# Side-chain swaps in a minibinder against a DUF3892 protein

Our target was a DUF3892 domain-containing protein from Clostridiaceae, possibly just one domain of it: MKSLKIEKLIKDGEKNIIGYELNTGSIIDNEQAVYMIKKGELSGVRIVCDEKGKEKIEGRDFNLENLPEVK

Our starting minibinder had 91 residues: SKRRVRRELRRLLRKLRKAARKGYGKKRILRDGERFTRRVDKKASKELSEKTAEFYYDEGKKRTKNLKELIEYLMRKARRYARVRRRAVSN

The site combined target strands, bearing I10, I18, S26, I27 and D29, with a helical surface bearing E31, Q32, Y35 and M36. The binder met it with a loop around positions 41 to 44 and with helices 3 and 4.

Every structure and outcome here came from computer prediction, and none was measured. Each variant was built on the running best and compared with it, and only improvements were carried forward.

## T to H at 52, Y to K at 56

What T to H at position 52 and Y to K at position 56 produced was far weaker predicted binding. On helix 3, T52 had hydrogen-bonded to the target's Q32, and Y56 to its D29. Lysine could in principle pair with aspartate, but the variant could not be placed reliably, so its contacts were unknown.

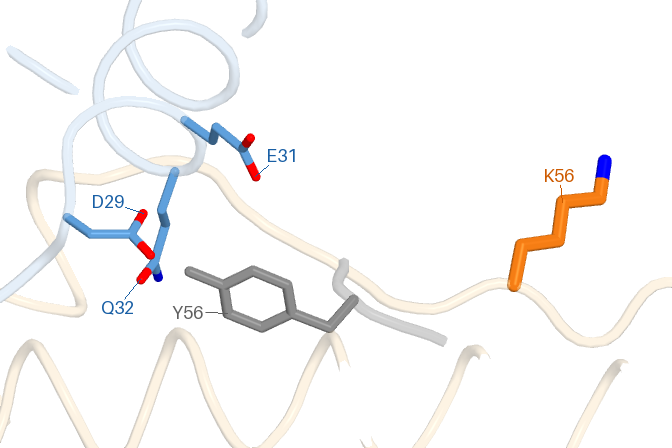
Y to K at position 56, overlaid on the earlier pose near target D29, E31 and Q32, with the old side chain gray, the new one orange and target residues blue. Each close-up shows one of several predicted models, with close polar atoms joined by dashes; the text follows the consensus of the predictions, so the two can differ.

## T to N at 52, K to Y at 77

When T to N at position 52 and K to Y at position 77 were introduced, the modelled complex was much weaker, with no dependable arrangement. Asparagine might still have bonded to the target's Q32, but tyrosine could not reproduce the salt bridge from K77, on helix 4, to the target's E31.

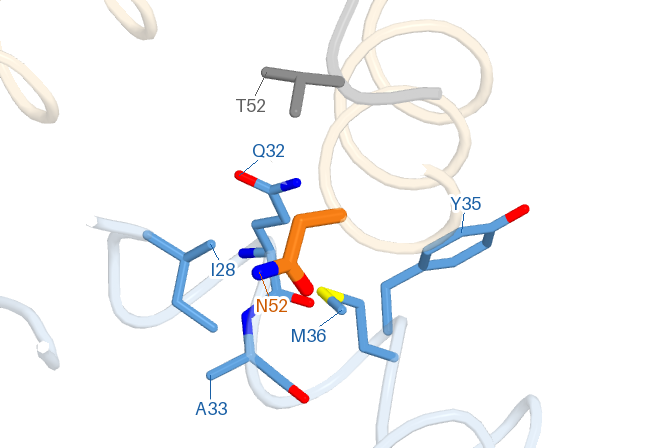
T to N at position 52, overlaid on the earlier pose near target Q32, Y35 and M36.

## D to E at 41, K to E at 77

D to E at position 41 and K to E at position 77 rendered the binder far less potent in prediction, its placement uncertain. The loop's D41 had rested against the target's S26 and hydrogen-bonded to the backbone of I27. Lengthening it may have spoiled that fit, while the new E77 may have repelled the target's E31.

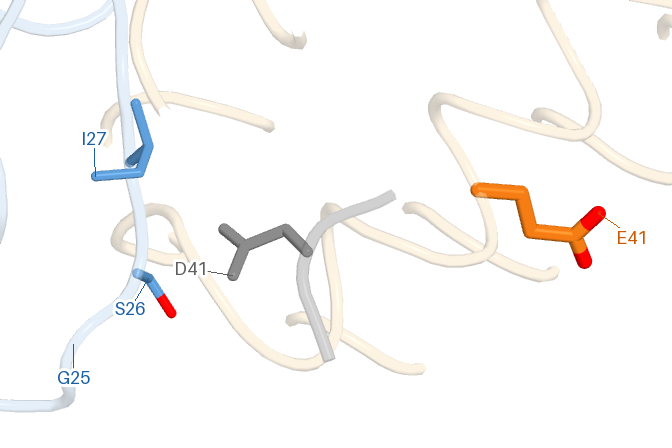
D to E at position 41, overlaid on the earlier pose near target G25, S26 and I27.

## D to K at 41, K to R at 77

D to K at position 41 with K to R at position 77 produced much weaker predicted binding and no trustworthy structure. Arginine kept the positive charge suited to the target's E31. Suspicion therefore fell more on the lysine, which cannot accept a backbone hydrogen bond as aspartate can, though neither swap was tested alone.

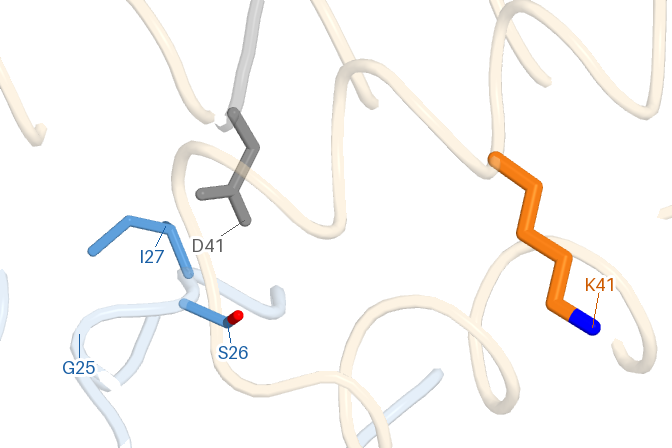
D to K at position 41, overlaid on the earlier pose near target G25, S26 and I27.

## L to Y at 48, F to Y at 55

With L to Y at position 48 and F to Y at position 55, the computed complex was far weaker and its geometry unresolved. On helix 3, L48 had lain against the target's M36, and F55 against E31, Q32 and Y35. Both swaps added bulk and a hydroxyl, perhaps more than those contacts could accommodate.

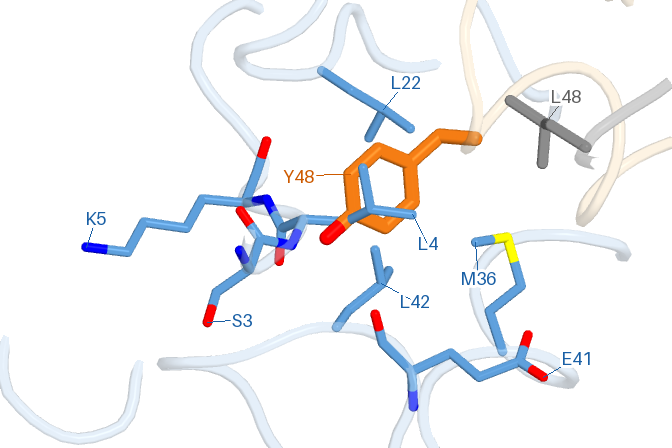
L to Y at position 48, overlaid on the earlier pose near target L22, M36 and E41.

## D to E at 41, A to N at 44

D to E at position 41 and A to N at position 44 left the binder much less potent in the model, without a reliable placement. A44 had made a backbone hydrogen bond to the target's S26. With K77 untouched this time, the loss suggested that the loop itself was sensitive to larger side chains at one or both positions.

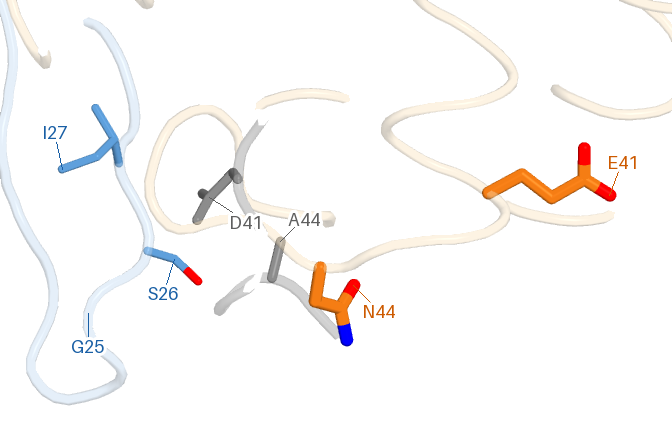
D to E at position 41 and A to N at position 44, overlaid on the earlier pose near target G25, S26 and I27.

## T to I at 37, T to A at 52

What T to I at position 37 and T to A at position 52 produced was tighter predicted binding, and this variant became the running best. Position 37, on helix 2, had no consistent target contact before or after. A52 gave up the hydrogen bond to the target's Q32 and only grazed it.

The loop's contacts changed too. Binder K43 and A44 lost their backbone hydrogen bonds to the target's S26, while D41 gained a hydrogen bond to it and K43 settled against it. Given the earlier histidine and asparagine results, position 52 may have favored a small residue, although I37 could have helped through the binder's fold.

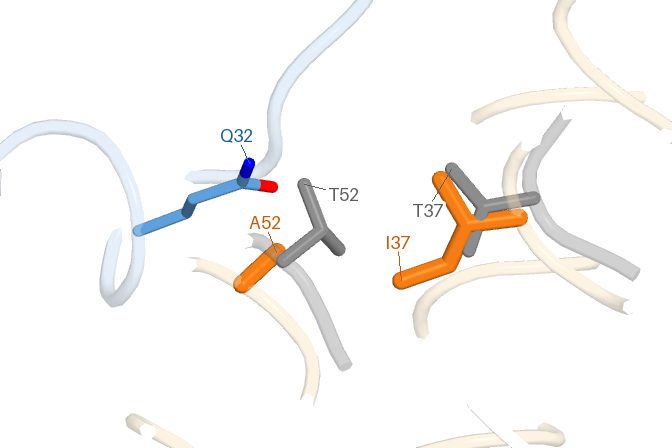
T to A at position 52 and T to I at position 37, shown with target Q32.

## F to I at 55, R to L at 87

When F to I at position 55 and R to L at position 87 were introduced, the predicted complex was much weaker and too uncertain to inspect. Isoleucine lacked the flat ring that had met the target's E31 and Y35. On helix 4, R87 had touched the target's D12 and hydrogen-bonded to the backbone of K11, a bond no leucine side chain can make.

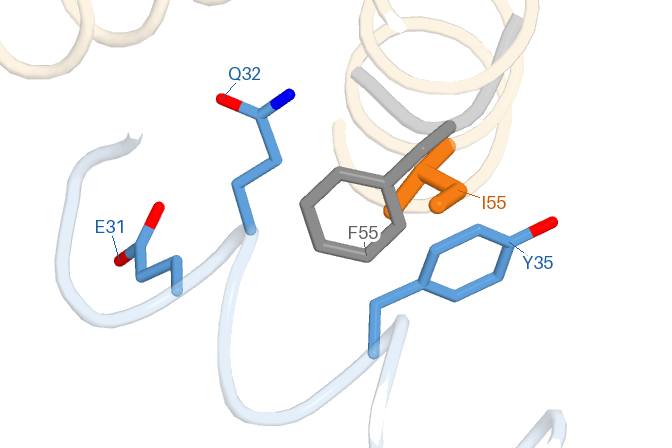
F to I at position 55, overlaid on the earlier pose near target E31, Q32 and Y35.

## S to A at 49, R to V at 85

S to A at position 49 and R to V at position 85 rendered the binder far more potent in prediction, and both swaps joined the running best. V85, on helix 4, leaned on the target's I27 just as arginine had, and a compact hydrocarbon plausibly suited isoleucine better than a long, charged chain. Position 49 made no lasting target contact either way, but alanine may have steadied helix 3, so the credit could not be divided.

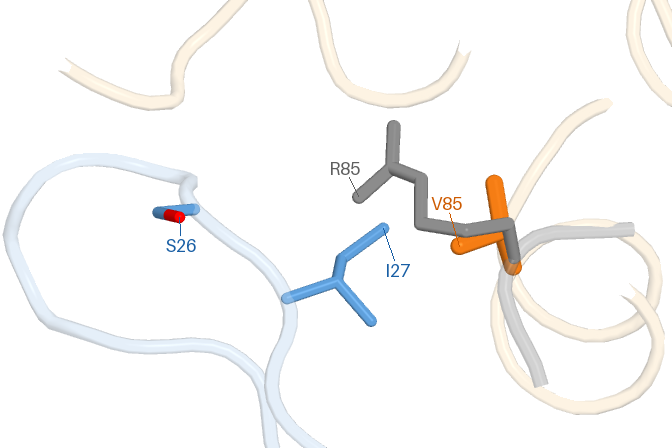
R to V at position 85, shown with target S26 and I27.

## Y to R at 56, R to Q at 80

Y to R at position 56 with R to Q at position 80 produced far weaker modelled binding, with no credible docking. Y56 had been bonding to the target's D29 and resting on Q32, and arginine, like lysine earlier, may have been a poor substitute for its ring. On helix 4, glutamine also removed the charge behind R80's salt bridge to the target's E31.

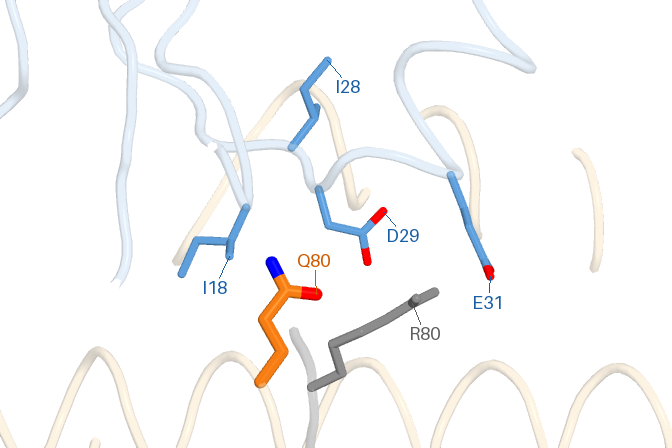
R to Q at position 80, overlaid on the earlier pose near target I18, D29 and E31.

## A to V at 44, R to H at 80

When A to V at position 44 and R to H at position 80 were introduced, the predicted complex was about as tight as before, and neither swap was kept. V44 made fuller contact with the target's S26 than alanine had. H80 lost the salt bridge to the target's E31 and lay against D29 instead. That bridge therefore seemed dispensable, though the new contacts may have offset its loss.

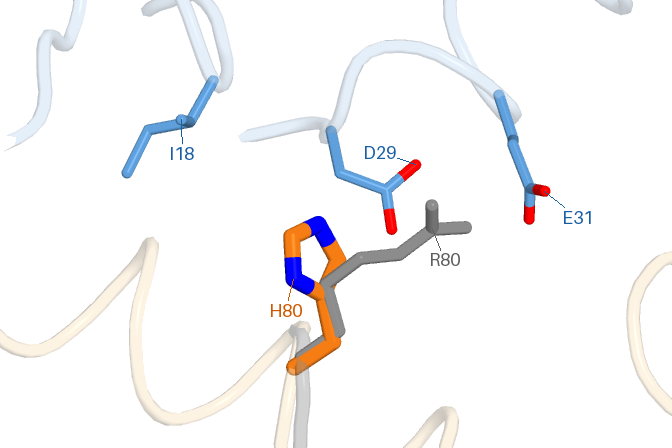
R to H at position 80, shown with target I18, D29 and E31.

## D to Y at 41, F to D at 55

D to Y at position 41 and F to D at position 55 rendered the binder much less potent by computation. Y41 hydrogen-bonded to the target's E21 and touched G25 and I27, but lost aspartate's bonds to S26 and the I27 backbone. D55 traded the ring's contacts with the target's E31 and Y35 for a hydrogen bond to Q32 and a salt bridge to K39. The new polar contacts apparently fell short of what they replaced.

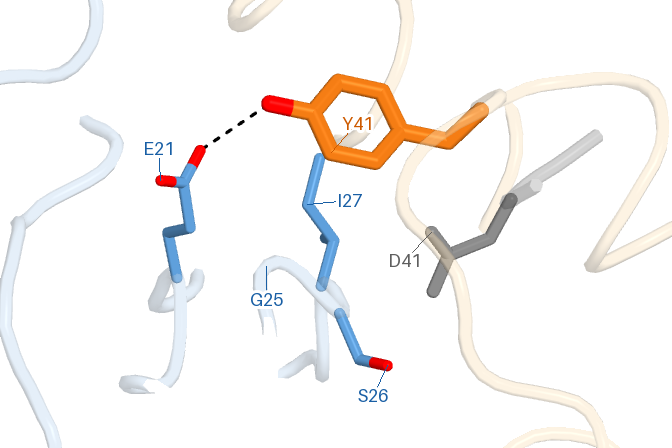
D to Y at position 41, shown with target E21, G25, S26 and I27.

## V to Q at 84, R to L at 87

What V to Q at position 84 and R to L at position 87 produced was far weaker predicted binding, with the binder's location in doubt. V84, on helix 4, had nestled against the target's I10 and I18, a nonpolar patch likely to disfavor glutamine's amide. Leucine, meanwhile, removed a positive charge from beside the target's D12.

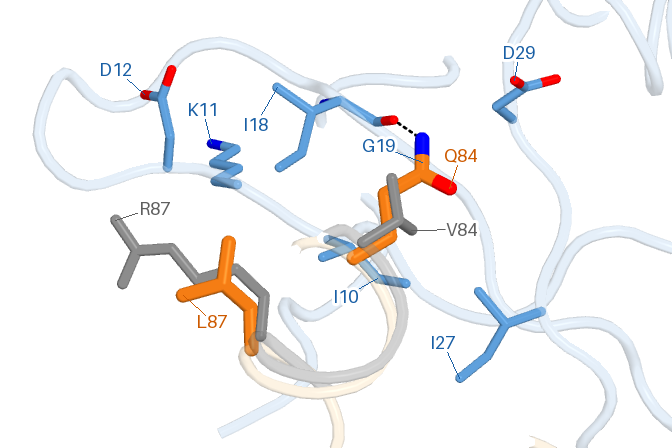
V to Q at position 84 and R to L at position 87, shown with target I10, K11, D12 and I18.

## A to E at 44, L to E at 48

With A to E at position 44 and L to E at position 48, the modelled complex was weaker. E44 only brushed the target's S26 and I27, while E48 left M36 and hydrogen-bonded to S26. Binder D41 lost its own bond to S26, and binder K51 its salt bridge to the target's E41. Added contacts from D41 to the target's I27 and from F55 to its Q32 apparently did not compensate.

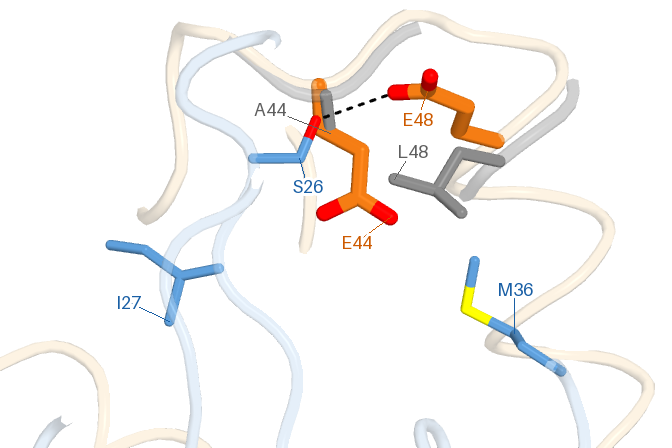
L to E at position 48 and A to E at position 44, shown with target S26, I27 and M36.

## F to M at 55, Y to R at 81

F to M at position 55 and Y to R at position 81 rendered the binder far less potent in prediction, with no convincing complex. Y81, on helix 4, had hydrogen-bonded to the backbone of the target's I27, and F55 had covered E31 and Y35. Both rigid rings became flexible chains, which may have held those contacts poorly.

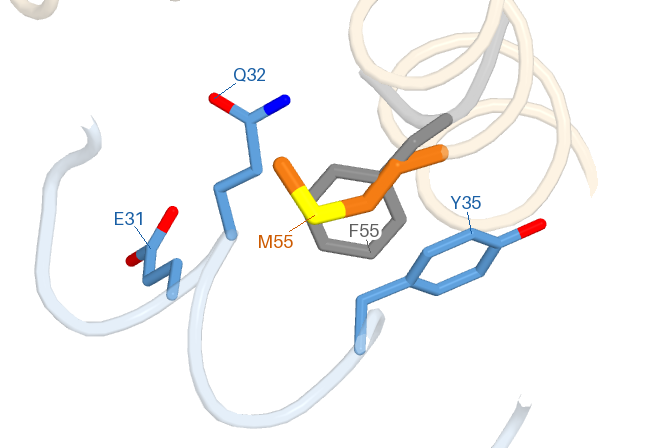
F to M at position 55, shown with target E31, Q32 and Y35.

## K to D at 51, Y to K at 81

K to D at position 51 with Y to K at position 81 produced much weaker predicted binding and an indeterminate pose. Aspartate reversed the charge on helix 3 that had paired with the target's E41. Lysine, like arginine before it, may have failed to reproduce tyrosine's bond to the target's I27 backbone.

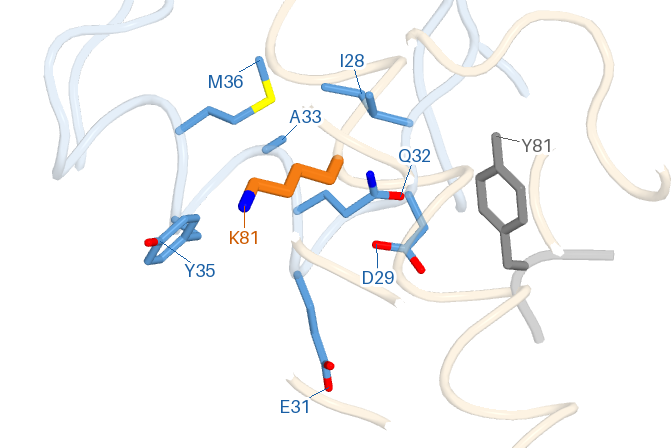
Y to K at position 81, overlaid on the earlier pose near target I28, D29 and Q32.

## What this target wanted from a binder

The best design overall carried T to I at position 37, S to A at position 49, T to A at position 52 and R to V at position 85. It was predicted to bind far more tightly than the start, through a confidently modelled interface: SKRRVRRELRRLLRKLRKAARKGYGKKRILRDGERFIRRVDKKASKELAEKAAEFYYDEGKKRTKNLKELIEYLMRKARRYARVVRRAVSN

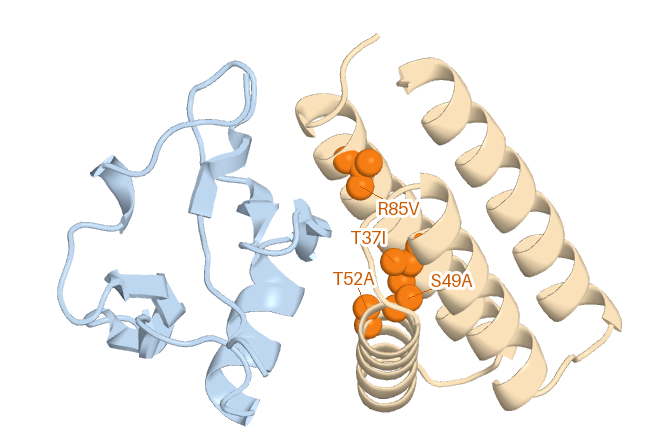
The final complex, with the target pale blue, the binder pale orange and the side chains changed from the start as orange spheres.

Because the swaps came in pairs, every preference for a single position remained an inference. The predictions favored compact nonpolar residues, the binder's V84, V85 and A88, over the target's I10, I18 and I27. They also favored leucine at 48 against the target's M36, and a small residue at 52.

Among the rings, they favored F55 against the target's E31 and Y35, Y56 bonding to its D29, and Y81 bonding to its I27 backbone. In the loop, they favored the short D41 engaging the target's S26 and I27, with K43 resting alongside. Positive charge appeared useful at binder positions 51, 77 and 87, facing the target's E41, E31 and D12, while position 80 looked more forgiving.

The predictions disfavored variants that lengthened D41, replaced those rings, set acids opposite target glutamates, or put polar groups on the nonpolar contacts, even where new hydrogen bonds formed.